Interviewer: The target is a DUF4258 domain-containing protein from a Spirochaetia bacterium, or possibly one domain of it: MHGYILSNHCKEMLVERNIKGNWVEETVTDPQKKENQEDDTVHYFKRISEYENRVLHVVVNSYKSPKIIVTAFFDRKAGRSL

The starting binder is a nanobody: QVQLQESGGGLVQAGSSLRLACAATGSTSNIEIMGWYRQAPGKQRGMVAIITKYGLPIYADSVKGRFTISRDNAKNTVYLQMNSLKPEDTATYYCHAFDIGDEDTDEGPGDYWGQGTQVTVSS

With each chain numbered sequentially, how does it sit?

Designer: All structures and binding effects here are computed, not measured. The binder covers a face of the target's strands. Its I33 lies against target V70, while F98, I100 and P109 in CDR3 gather around target F73. In CDR2, Y54 rests on a target helix at H9 and M13. Binder E32 pairs with target R17, and the framework reaches target D39, Y63 and K64.

Interviewer: Does I100K do anything to binding at all?

Designer: Yes, it is predicted to weaken it greatly. I100 rests against target F73, and with lysine the binder has no reliable placement. A charge probably suits that aromatic surface poorly.

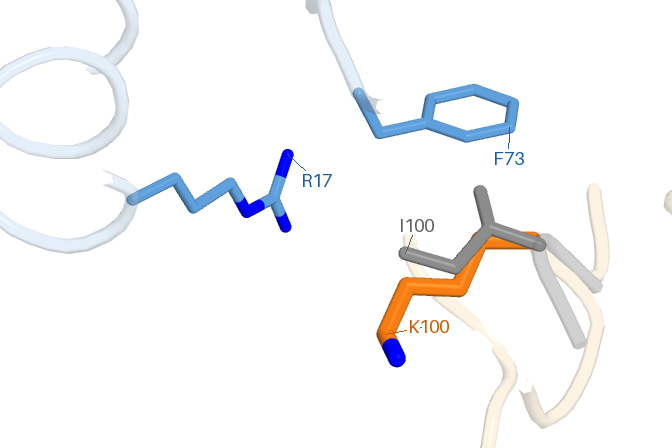
I100K near target R17 and F73, with the old side chain gray, the new one orange and target residues blue. Only one of the repeated predictions is pictured each time, with dashes for its possible hydrogen bonds; the text goes by what most predictions agree on, which may be fewer bonds.

Interviewer: Would F98R likely compromise the binder's hold?

Designer: Yes, severely, by prediction. Phenylalanine sits against target H43, V59 and F73, whereas arginine only grazes Q37, D39 and H43. This largely nonpolar patch seems to need a hydrophobic partner.

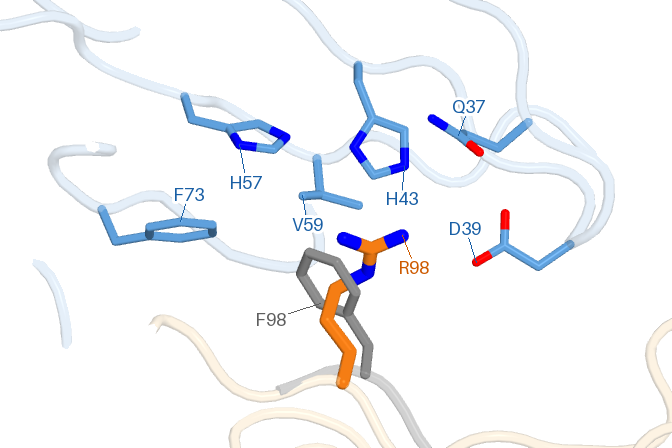
F98R with target Q37, D39, H43, V59 and F73.

Interviewer: How do L56M and I100Y together affect the favourability of binding?

Designer: The computed favourability falls sharply. L56 in CDR2 only brushes target S7, I68 and I69, while I100 meets F73. The variant has no dependable pose. Tyrosine may be too bulky, but I can't separate the two substitutions.

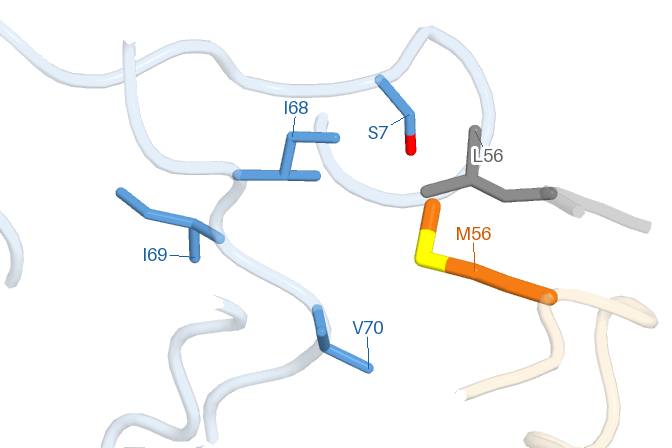
L56M with target S7, I68, I69 and V70.

Interviewer: Up, down or flat for L56M with I100R?

Designer: Far down, in the prediction, again without a settled pose. Arginine could be unwelcome beside target F73, as lysine seems to be, though L56M may contribute.

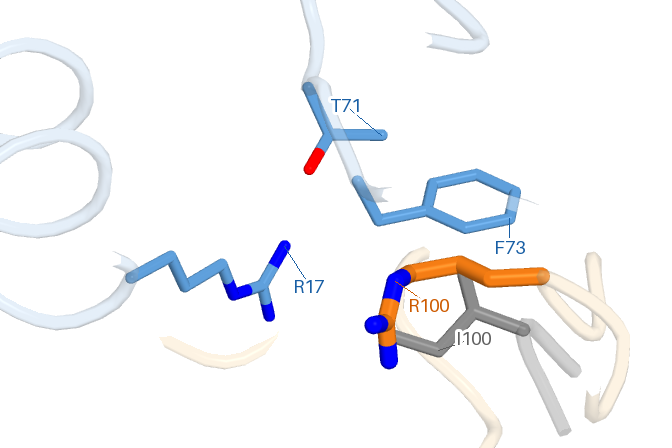
I100R laid onto the earlier design's pose, with target R17, T71 and F73.

Interviewer: Verdict on K53S with G110A?

Designer: Predicted beneficial, making this the best design so far. K53 in CDR2 puts a positive charge near target R17; serine just skims that residue, plausibly relieving repulsion. Binder Y54 also gains contact with target C10 and a hydrogen bond to the V70 backbone. Position 110 in CDR3 makes no lasting contact either way, but the credit stays shared, and both substitutions carry forward.

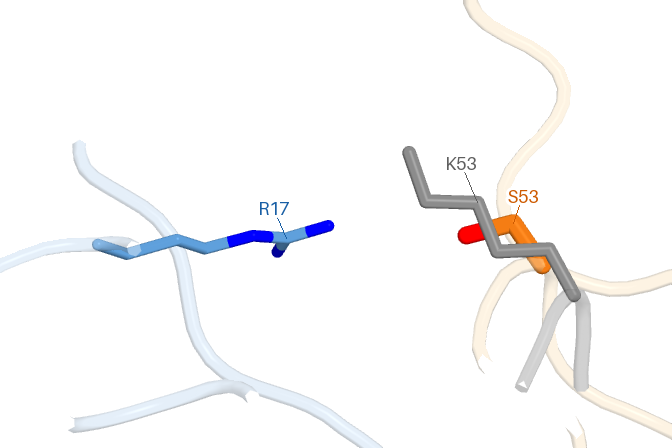
K53S beside target R17.

Interviewer: On that new design, does L56S with I100W change binding?

Designer: Yes, a large weakening is predicted, with no trustworthy pose. Tryptophan may crowd the spot isoleucine fills at target F73, while serine removes leucine's lightly touching hydrocarbon. Either could matter.

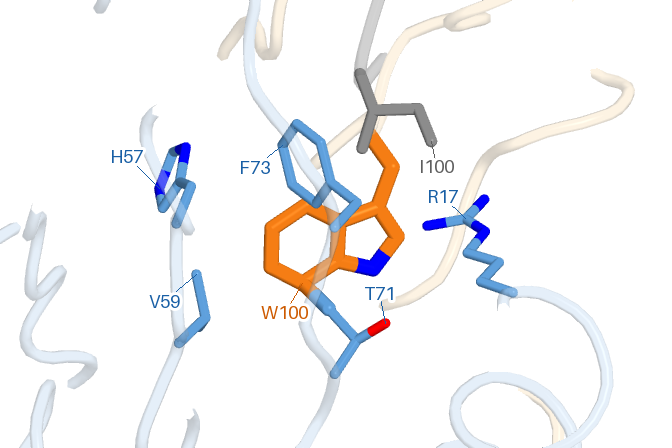
I100W with target R17, H57, V59, T71 and F73.

Interviewer: Would I58L with F98L likely loosen the hold?

Designer: Yes, the modelled hold is far weaker. At 58 in CDR2, leucine keeps the contacts with target N61 and I68. At 98, it loses H43 and F73 and scarcely reaches V59. That suggests hydrophobicity without the ring's breadth is insufficient, though I58L may share the cost.

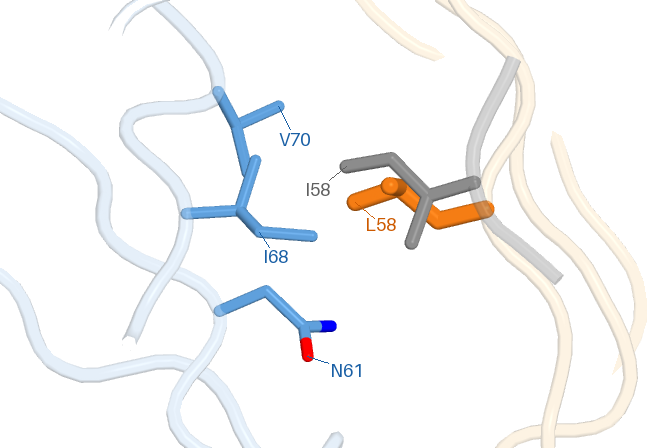
I58L with target N61, I68 and V70.

Interviewer: What happens to favourability with D104W and P109K, both in CDR3?

Designer: It is predicted to drop steeply. Tryptophan trades a faint contact with target R76 for packing on target R54. Lysine keeps proline's contacts with target H57, F73 and D75, adding F45 and a salt bridge to D75. Binder F98 loses target V59, so the loop may be distorted, but the gains leave the size of the drop unexplained.

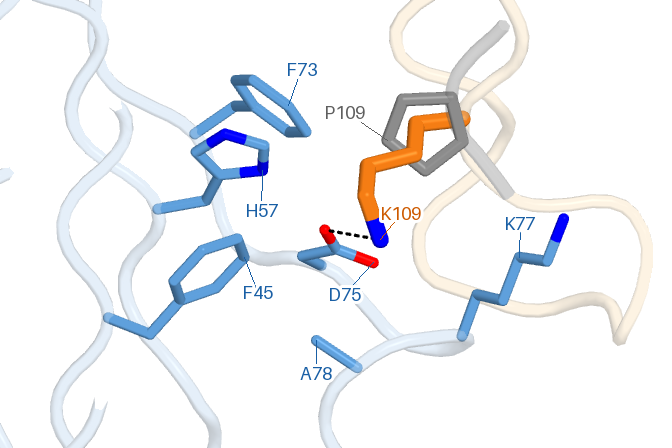
P109K with target F45, H57, F73 and D75.

Interviewer: Up, down or flat for Y54L?

Designer: Well down, as computed. Leucine still meets target H9 and M13, and forms a backbone hydrogen bond with H9. It loses C10 and the bond to the V70 backbone, so tyrosine's reach and hydroxyl probably matter.

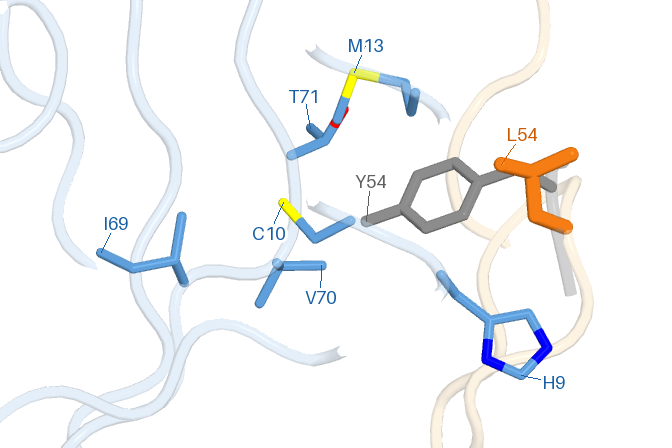
Y54L with target H9, C10, M13 and V70.

Interviewer: Your verdict on I33M?

Designer: Strongly detrimental, by prediction. Both side chains in this CDR1 position lie against target V70, so the contacts don't explain it. Perhaps the compact, branched isoleucine fits better than flexible methionine.

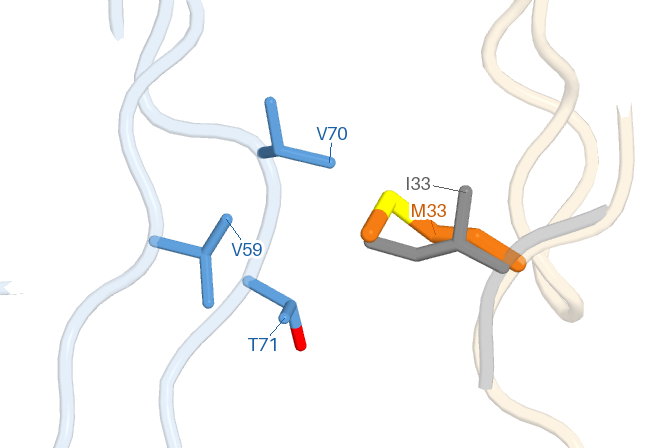
I33M with target V59, V70 and T71.

Interviewer: Does I33Q with L56T do anything to binding?

Designer: Yes, predicted binding is much weaker, and the pose becomes uncertain. Both substitutions bring polar groups toward the target's hydrophobic stretch from I68 to V70, a plausible mismatch that I can't assign to either alone.

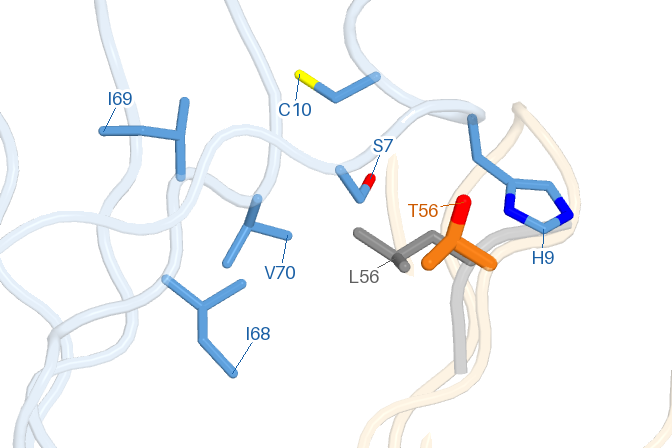
L56T laid onto the earlier design's pose, with target S7, I68, I69 and V70.

Interviewer: Would T52D with L56G compromise the hold?

Designer: Very likely, with a large computed loss. Position 52 in CDR2 still skims target V70, now carrying a charge, while glycine only grazes H9. Binder Y54 exchanges its C10 and V70 contacts for hydrogen bonds to target H9 and E16, suggesting that the loop shifts unfavourably.

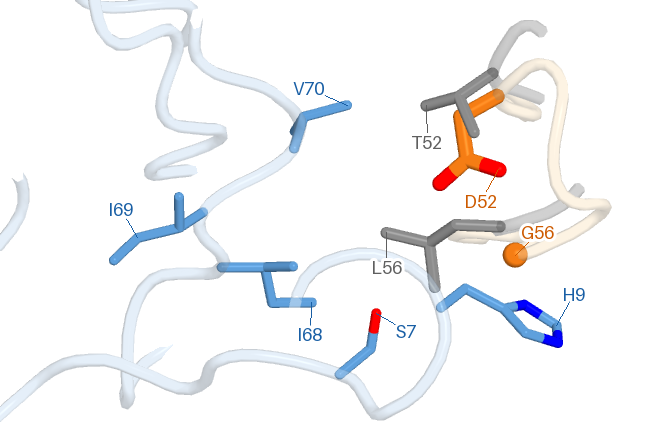
L56G and T52D with target S7, H9, I68, I69 and V70.

Interviewer: How does E32V affect favourability?

Designer: The prediction has it falling a long way. Valine in this CDR1 position still touches target T71, but cannot make glutamate's hydrogen bond to it or the salt bridge with R17. Those polar links appear important.

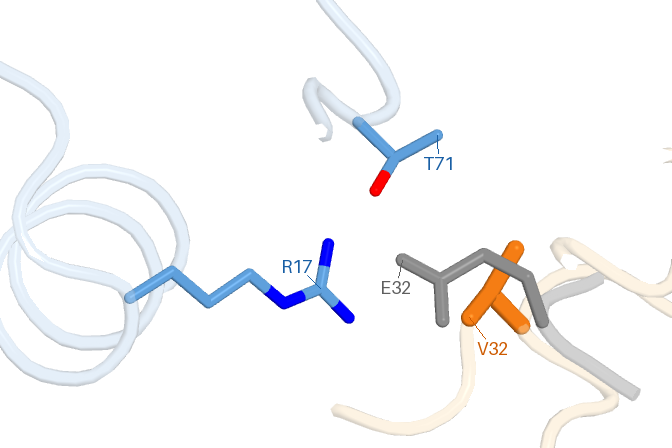
E32V with target R17 and T71.

Interviewer: Up, down or flat for Y54Q with D106R?

Designer: Down, in the model. Glutamine keeps target H9 and M13 but, like leucine, loses C10 and the V70 bond. In CDR3, arginine replaces the packing and salt bridge at target R80 with a backbone hydrogen bond. Either change could contribute.

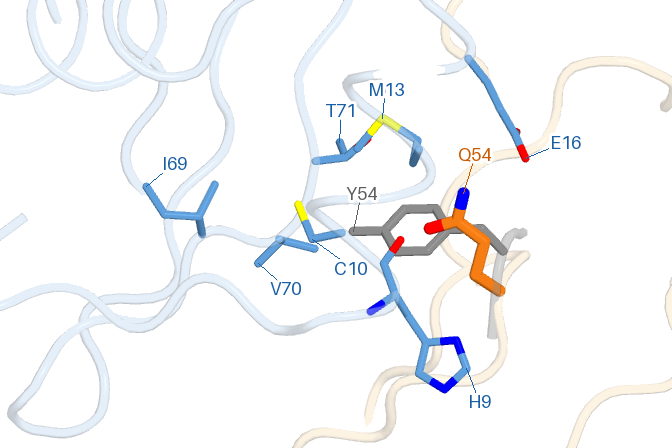
Y54Q with target H9, C10, M13 and V70.

Interviewer: Verdict on I100P with D111T?

Designer: Predicted detrimental. Proline retains the contact with target F73, though it may constrain the loop. D111 in CDR3 has no persistent contact; threonine brushes target D39, and binder H96 gains a hydrogen bond there. The contacts offer no clear cause.

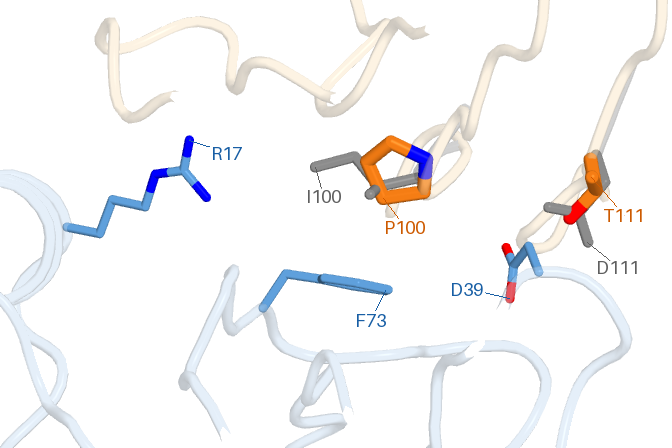
I100P and D111T with target R17, D39 and F73.

Interviewer: Does G108E make any difference to binding?

Designer: Yes, it is expected to weaken it. Glycine in CDR3 hardly meets target K77, while glutamate rests on it and forms a salt bridge with R80. However, binder F98 loses target V59. Glycine's flexibility may be worth more than the added charge pair.

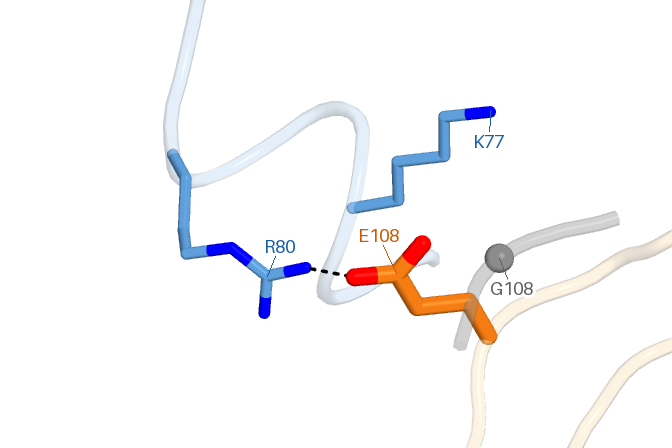
G108E with target K77 and R80.

Interviewer: Would E103R likely compromise the hold?

Designer: Unlikely; the predicted hold stays about the same. Either residue at this CDR3 position makes a backbone hydrogen bond with target R76, which may be why reversing the charge is tolerated. It isn't carried forward.

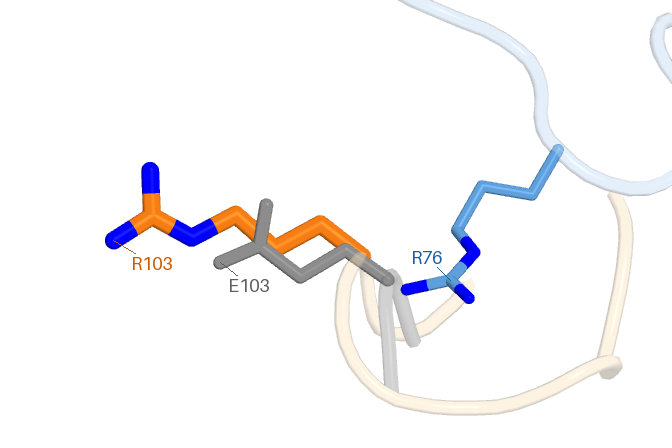
E103R beside target R76.

Interviewer: How is favourability affected by D111S?

Designer: It is predicted to rise, giving a new best design so far. Serine lightly touches target D39, and removing a negative charge near that aspartate probably helps. Binder Y37 now bonds to the D39 backbone, M47 gains a backbone hydrogen bond with target D40, and I58 reaches target K64, although binder D61 stops packing there.

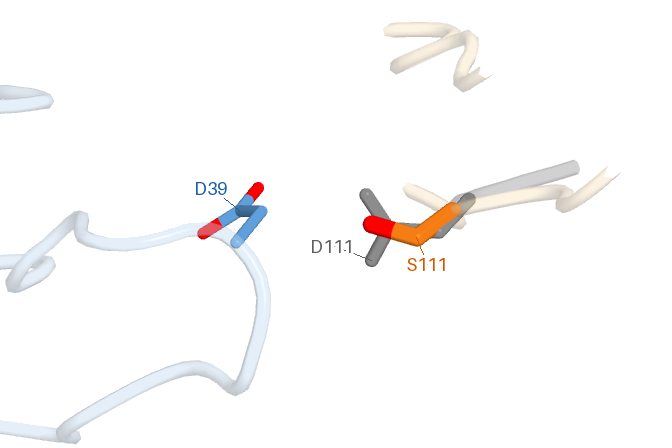
D111S beside target D39.

Interviewer: With D111S carried forward, is D106V up, down or flat?

Designer: Flat, as predicted. A backbone hydrogen bond replaces the salt bridge with target R80, so that charge pair seems dispensable. The best design so far keeps its aspartate.

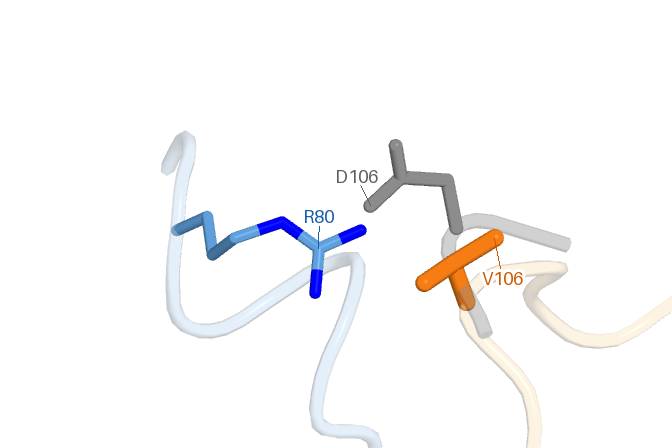
D106V beside target R80.

Interviewer: Which design is best overall?

Designer: The one carrying K53S, G110A and D111S, with a confidently modelled interface and far better predicted binding than the start: QVQLQESGGGLVQAGSSLRLACAATGSTSNIEIMGWYRQAPGKQRGMVAIITSYGLPIYADSVKGRFTISRDNAKNTVYLQMNSLKPEDTATYYCHAFDIGDEDTDEGPASYWGQGTQVTVSS

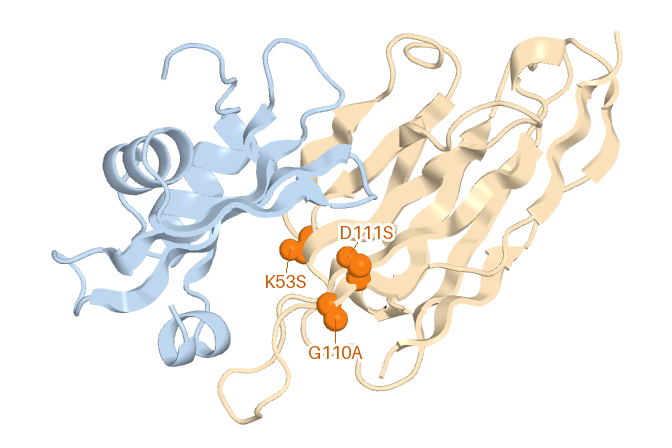
The final complex, with the target pale blue, the binder pale orange and side chains differing from the start as orange spheres.

Interviewer: What does this target want from a binder?

Designer: The predictions favor a closely fitted hydrophobic centre: phenylalanine at binder 98 against target H43 and F73, isoleucine at 100 against F73, and isoleucine at 33 against V70. Beside these, they favor glutamate at 32 for target R17 and T71, and tyrosine at 54 to span the helix and the V70 backbone. Small uncharged residues look preferable at 53 and 111, near target R17 and D39, although the gain at 53 comes together with G110A.

They argue against positive charges at binder 98 or 100, and for keeping glycine at 108. Bulky rings at 100 and changes to L56, I58 or P109 appear only in poorer pairs, so those warnings are less certain. Positions 103 and 106 look tolerant, and an extra salt bridge does not by itself bring better predicted binding.